Reading the interface of a minibinder for ethanolamine-phosphate cytidylyltransferase

The target is ethanolamine-phosphate cytidylyltransferase from Bilateria, possibly a single domain of it.

Target sequence: MATTQTIIEFAEGRAPRPTDKIVYVCGAFDLFHIGHLSFLEEAAKLGDYLIVGILNDQIINEYKGSNHPIMSLHERVLSVLAYKPVNEVVIGAPYCVSDDIIDRFNISVVCQGSRVPHHDKSGNDPFEAPKRRGIYCEVDSGSDMTTEKIIERIIEHR

Starting binder: SSSLFEAFKNMSPDEVQEVLFEQYEELLREAGVDESEIKKLRAARRAYLKDIAEKLLAAVEKEPDSKETRSFKKFLRKRLERFDN

Structure prediction before any mutation:
Amino acid sequence: MATTQTIIEFAEGRAPRPTDKIVYVCGAFDLFHIGHLSFLEEAAKLGDYLIVGILNDQIINEYKGSNHPIMSLHERVLSVLAYKPVNEVVIGAPYCVSDDIIDRFNISVVCQGSRVPHHDKSGNDPFEAPKRRGIYCEVDSGSDMTTEKIIERIIEHR
Amino acid sequence: SSSLFEAFKNMSPDEVQEVLFEQYEELLREAGVDESEIKKLRAARRAYLKDIAEKLLAAVEKEPDSKETRSFKKFLRKRLERFDN
Repeated sequence: MATTQTIIEFAEGRAPRPTDKIVYVCGAFDLFHIGHLSFLEEAAKLGDYLIVGILNDQIINEYKGSNHPIMSLHERVLSVLAYKPVNEVVIGAPYCVSDDIIDRFNISVVCQGSRVPHHDKSGNDPFEAPKRRGIYCEVDSGSDMTTEKIIERIIEHR
Repeated sequence: SSSLFEAFKNMSPDEVQEVLFEQYEELLREAGVDESEIKKLRAARRAYLKDIAEKLLAAVEKEPDSKETRSFKKFLRKRLERFDN
């Protein structure tokens, strides 16, 4: 179905090796800020190859509401790729980390930040599959920065 | 939070990105990085973003034609023109 899910994979550098421990994270990464950077830094330490799933605009708006995201998918992709430890992006990643995603990308570890809420609107756990497989991990970025705090700082300085 | 959106509605994506980078530059100044190094980092960031956009465009051009890939290609081409002008 051409209209449902367009997933574009892009690896800036090398392809993953069969022995790589592949770390997968997924998020909006809107208004890419120091909190995102710190999170990706800690996630990268858990393996040899970092894949970042980037949610499309509609998914983010369904979960965050209001006028989120501020930046389009295309801008958010470019922002994430500007951080060199990112090996690969999955553009238009699904909200839930399914068995199919884990198998398709040969994921060894799925990470989420311990400071970020993680439930869908239906109450289902988007990390059920990684947890069931024993590959789910929460990391502490050491930063309380959020997209909302960045927006507030920008408004104060203008 | 709706007032925050109003603040951004008249800003282009490039303007938003520059404001975000200015915030990072301010953090660098607070950490003691001098202005000459900040200028170098700004120039390096622009060159790196150009390189990434070029590689990403080449990758998207290999994907099957669709509304999404056409939109992405248009975005990347427009962004690359700004680096050259």

The starting design has 85 residues and four helices. Helices 1 and 2 lie against a largely hydrophobic surface that includes target Leu31, Ile70, Met71 and Ile154. Helix 3 covers target Phe10, Glu12, Leu81 and Ala82, while helix 4 meets the target helix carrying His74, Glu75 and Leu78. All structures and effects described here come from computer prediction, not from experiment. Each variant is built on, and compared with, the best design so far, called the baseline.

1. Phe75Ile replaces a helix 4 ring that rests against target His74, Glu75 and Leu78. Predicted binding is weaker, and the variant is dropped. The binder cannot be placed reliably, so its new contacts are unknown. A branched aliphatic side chain may be a poor substitute for the broad ring.

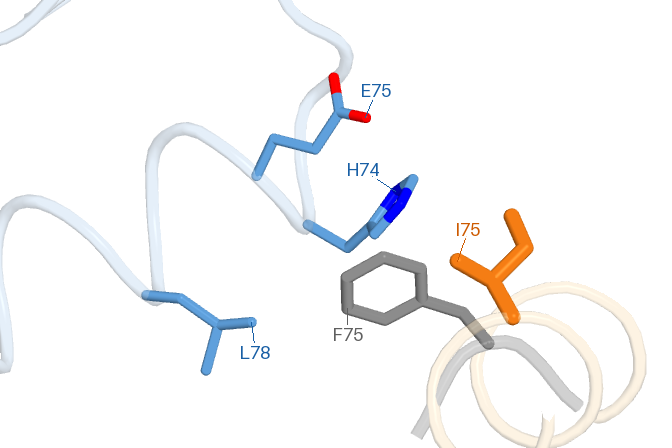
Phe75Ile beside target His74, Glu75 and Leu78, with the old side chain gray, the new one orange and target residues blue. Only one of the repeated predictions is pictured each time, with dashes for its possible hydrogen bonds; some don't hold up in repeat predictions, and the text doesn't count them.

2. Tyr24Phe removes a helix 2 hydroxyl, from a residue that hydrogen-bonds to the backbone of target Phe32. Leu49Asn puts an amide on helix 3 where leucine touches target Ala82. The calculation disfavors the pair, and the baseline stays. No dependable complex emerges; losing either the hydrogen bond or the hydrophobic contact could be responsible.

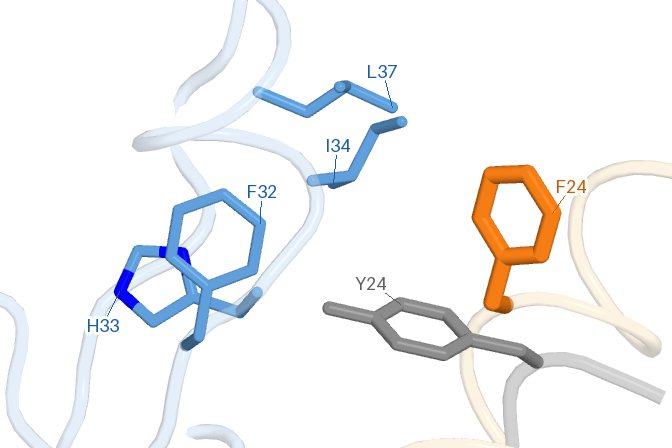
Tyr24Phe near target Phe32, His33 and Ile34.

3. Phe72Trp enlarges a helix 4 ring that sits against target His74, Val77 and Ile91. Predicted binding is stronger, and this becomes the baseline. Tryptophan keeps the same partners and probably covers them more fully. Nearby, binder Glu68 and Ser71 gain hydrogen bonds to target Thr6 and His74, respectively.

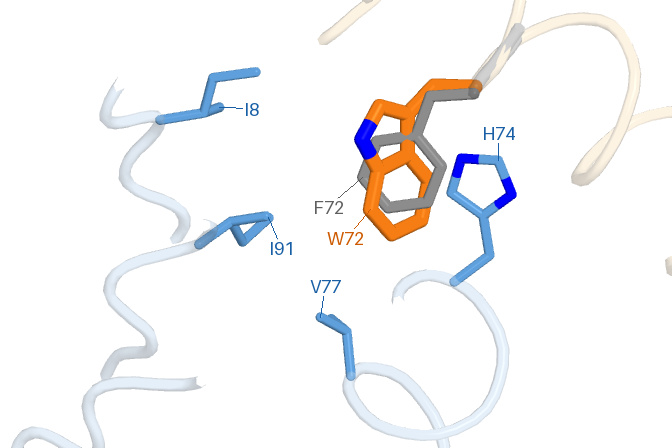
Phe72Trp among target His74, Val77 and Ile91.

4. Ile52Leu reshapes a helix 3 contact with target Glu12 and Leu81, while Phe75His makes the ring over target His74, Glu75 and Leu78 smaller and more polar. The variant is strongly disfavored by the calculation and is discarded. Its placement is uncertain. Histidine may suit the leucine surface poorly, but the two effects cannot be separated.

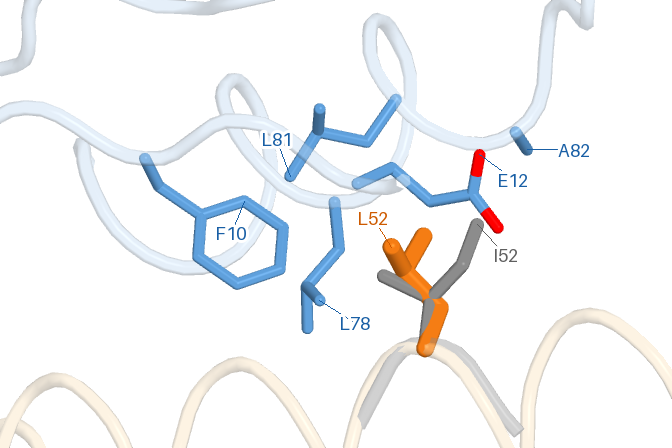
Ile52Leu near target Phe10, Glu12 and Leu81.

5. Phe8Tyr alters a helix 1 contact with target Ile70, Ile151 and Ile154. Leu20Met changes a helix 2 contact with target Leu31 and Ile154, and Leu76Ile a residue that grazes target Leu78. The baseline holds, as predicted binding weakens. Tyr8 keeps only Ile70, Met20 trades Ile154 for Phe32, and Ile76 makes no lasting contact. Uncovering the target's isoleucines is a plausible cost.

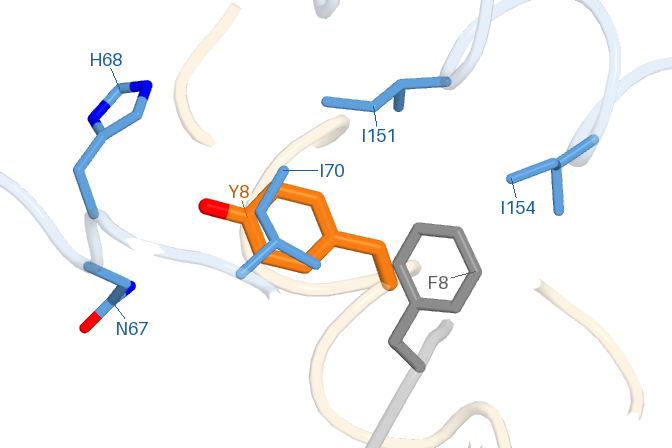
Phe8Tyr near target Ile70, Ile151 and Ile154.

6. On helix 4, Ser71Asp replaces a hydrogen-bond partner of target His74, and Arg79Trp replaces the salt-bridge partner of target Glu75. The calculation disfavors this combination, which is set aside. The binder finds no reliable position. Removing a positive charge and adding a negative one near Glu75 may be the difficulty.

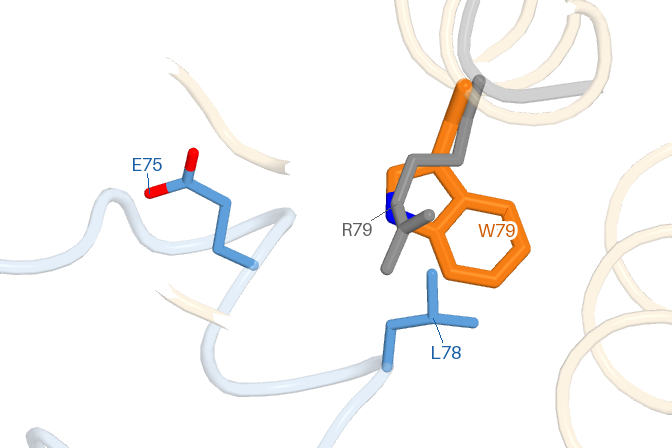
Arg79Trp beside target Glu75 and Leu78.

7. Leu20Phe brings a ring to the contact with target Leu31 and Ile154, and Lys55Arg changes the helix 3 residue that pairs with target Glu12. Predicted binding comes out weaker, so neither is kept. Phe20 adds target Ile150, and Arg55 keeps the salt bridge while also bonding to Glu12's backbone. However, binder Gln17 and Glu68 lose hydrogen bonds to target Ser79 and Thr6, suggesting that the local gains disturb the wider fit.

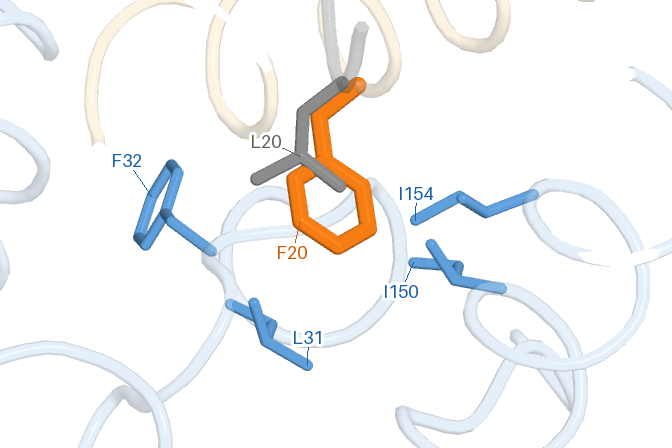
Leu20Phe among target Leu31, Phe32, Ile150 and Ile154.

8. Pro13Ala changes a residue at the start of helix 2 that touches target Glu75. Predicted binding is essentially unchanged, and proline stays. Alanine only brushes target Met71 and Glu75, so the proline contact probably contributes little.

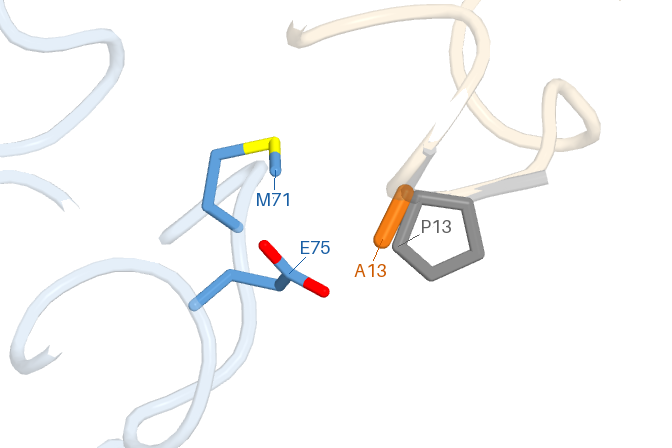
Pro13Ala near target Met71 and Glu75.

9. Leu20Asn replaces the contact with target Leu31 and Ile154, Tyr24Asn shortens a residue that now only skims target Ile34, and Leu56Phe enlarges a helix 3 contact with target Phe10. Predicted binding is much stronger, and all three enter the baseline. Asn20 keeps Leu31 and hydrogen-bonds to the backbone of target Phe32. Asn24 bonds to Ile34's backbone and touches target His33, while Phe56 reaches target Leu81 as well as Phe10. Binder Gln23 also gains a hydrogen bond to target Arg153. Short amides seem to suit the exposed backbone, and a ring the hydrophobic patch, though no single mutation can take the credit.

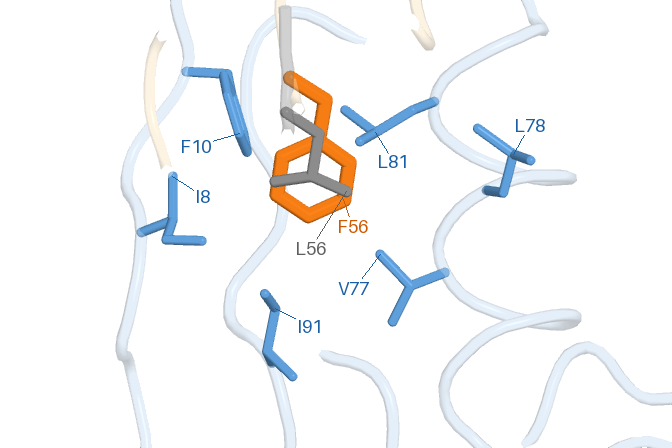
Leu56Phe among target Phe10, Val77, Leu81 and Ile91.

10. Val19Ala trims a helix 2 contact with target Ile154, and Glu63Met changes a loop residue with no steady partner. The calculation favors the pair, and both are carried forward. Ala19 still touches Ile154, Met63 reaches target Ile8, and binder Met11 meets target Arg158. Methionine plausibly extends the hydrophobic interface, although its effect is not isolated.

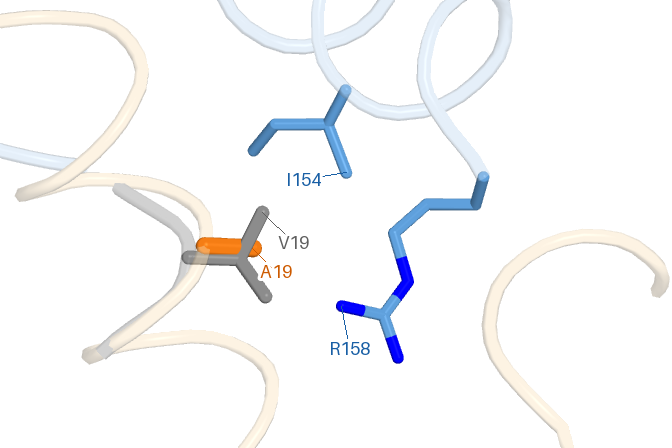
Val19Ala near target Ile154 and Arg158.

11. Phe75Thr puts a small polar residue in place of the ring spanning target His74, Glu75 and Leu78. Predicted binding weakens sharply, and phenylalanine stays. Threonine hydrogen-bonds to His74 but reaches neither of the others, and binder Arg79 also loses Leu78. The new bond apparently cannot repay the lost packing.

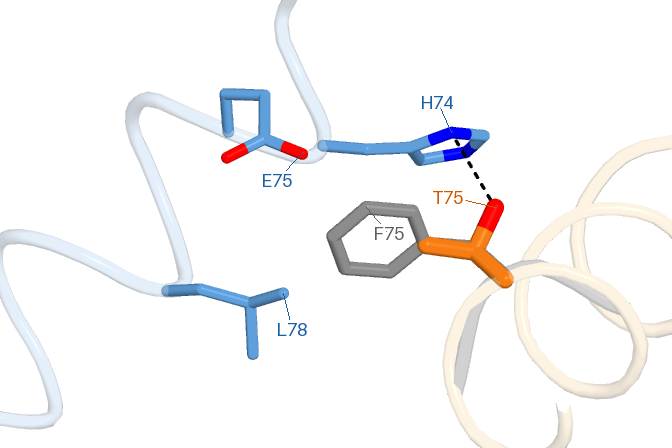
Phe75Thr beside target His74, Glu75 and Leu78.

12. Gln23Ala removes a helix 2 side chain that hydrogen-bonds to target Arg153 and touches Ile154 and His157. Glu26Asp shortens a marginal neighbor of Arg153. The calculation is about indifferent, leaving the baseline in place. Both new residues make only glancing contacts, which suggests that the Gln23 hydrogen bond is dispensable.

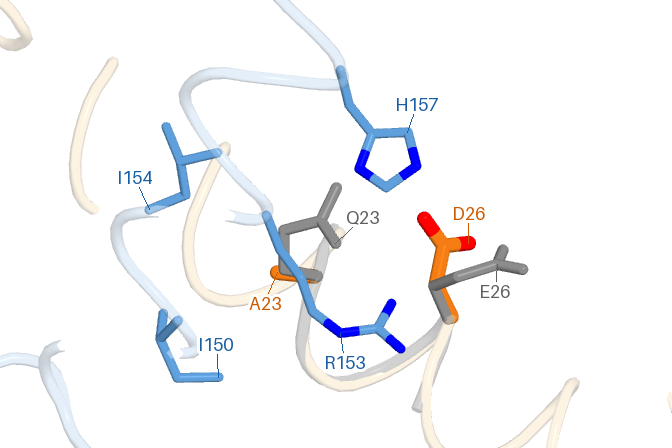
Gln23Ala and Glu26Asp near target Arg153, Ile154 and His157.

13. Ala19Glu adds charge beside target Ile154. Leu27Ile reshapes a helix 2 contact with target Ile34, Met145 and Arg153, and Ile52Val shortens one with target Phe10, Glu12 and Leu81. Predicted binding hardly moves, and none is adopted. Glu19 and Ile27 keep their partners, while Val52 retains only Leu81. These positions seem to have some latitude, unless opposing effects cancel.

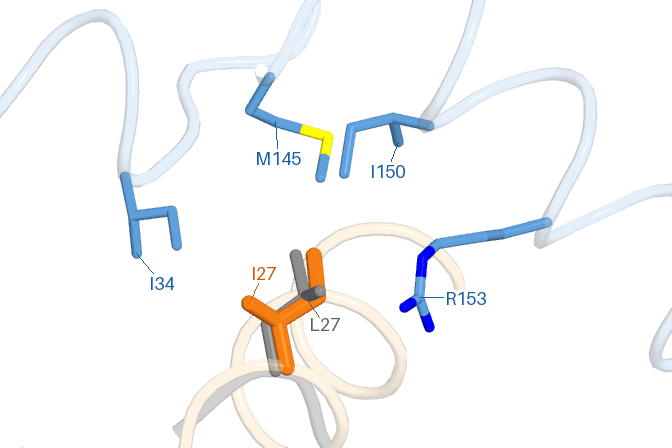
Leu27Ile among target Ile34, Met145 and Arg153.

14. Ser2Pro changes a loop residue with no steady target contact. Gln17Phe replaces a helix 2 residue that touches target Met71 and hydrogen-bonds to Glu75, and Phe75Leu replaces the ring on target His74, Glu75 and Leu78. With far weaker predicted binding, the variant is dropped. Pro2 stays clear of the target, Phe17 keeps Met71 without the hydrogen bond, and Leu75 touches only His74. The shrunken contact resembles that of Thr75 and likely contributes.

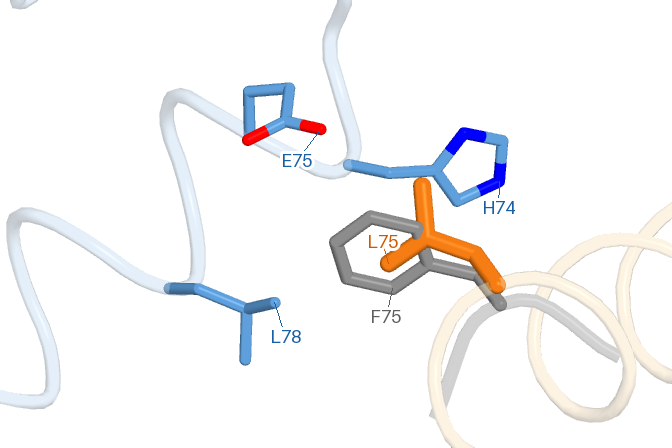
Phe75Leu beside target His74, Glu75 and Leu78.

15. Leu4Val shortens a helix 1 contact with target Ile70 and Ile151, Ala19Leu enlarges the one with target Ile154, and Leu49Pro replaces a helix 3 residue now touching target Leu78. The calculation strongly disfavors the set, so the baseline remains. Val4 loses Ile70, Leu19 keeps Ile154, and Pro49 has no lasting contact. Proline lacks a backbone NH and may distort the helix, though the blame could be shared.

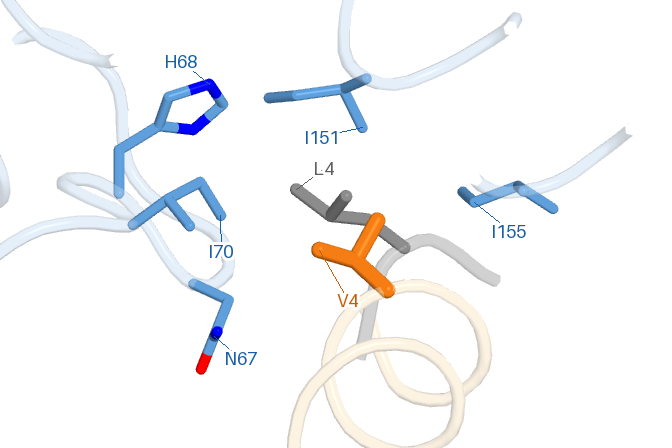
Leu4Val near target Ile70, Ile151 and Ile155.

16. Asn20Trp enlarges the residue that touches target Leu31 and bonds to the backbone of target Phe32. Phe75Leu again replaces the ring on target His74, Glu75 and Leu78. Predicted binding is much weaker, and neither is kept. Trp20 preserves the backbone bond and adds contacts with target Phe32 and Ser79, but Leu75 again holds only His74. The lost ring is a likely cause, and tryptophan's bulk may add to it.

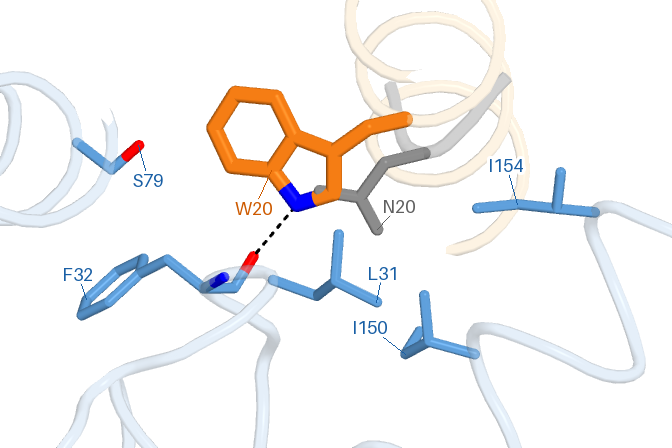
Asn20Trp among target Leu31, Phe32 and Ser79.

The best design overall is variant 10, carrying Val19Ala, Leu20Asn, Tyr24Asn, Leu56Phe, Glu63Met and Phe72Trp. Its predicted binding is much stronger than the starting design's, and its interface is modelled with confidence.

Final binder: SSSLFEAFKNMSPDEVQEANFEQNEELLREAGVDESEIKKLRAARRAYLKDIAEKFLAAVEKMPDSKETRSWKKFLRKRLERFDN

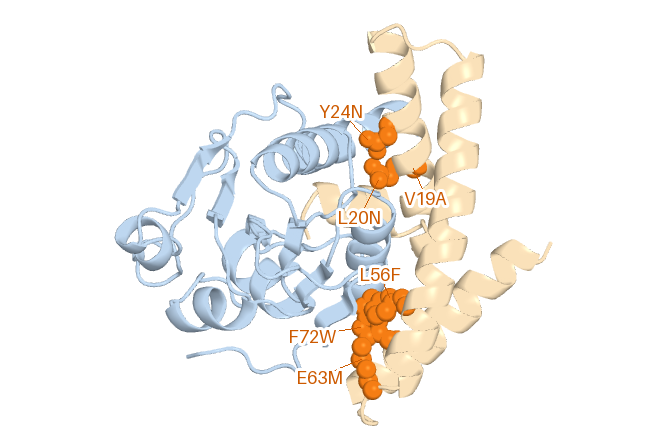
The final complex, with the target pale blue, the binder pale orange and side chains that differ from the start as orange spheres.

The predictions favor aromatic residues on binder helix 4: tryptophan at 72 against target His74, Val77 and Ile91, and phenylalanine at 75 across target His74, Glu75 and Leu78. These preferences have the clearest support, since both positions were changed alone. On evidence from combined mutations, the predictions also favor asparagines at binder 20 and 24 facing the backbone of target Phe32 and Ile34, phenylalanine at 56 over target Phe10 and Leu81, and methionine at 63 beside target Ile8. Binder positions 13, 19, 23, 26 and 27 appear more forgiving.

Above all, the calculations argue against a smaller or more polar residue at binder 75. More tentatively, they disfavor proline within helix 3, large rings at 20, pulling binder Leu4 or Phe8 away from the target's isoleucines, and giving up the salt bridge between binder Arg79 and target Glu75.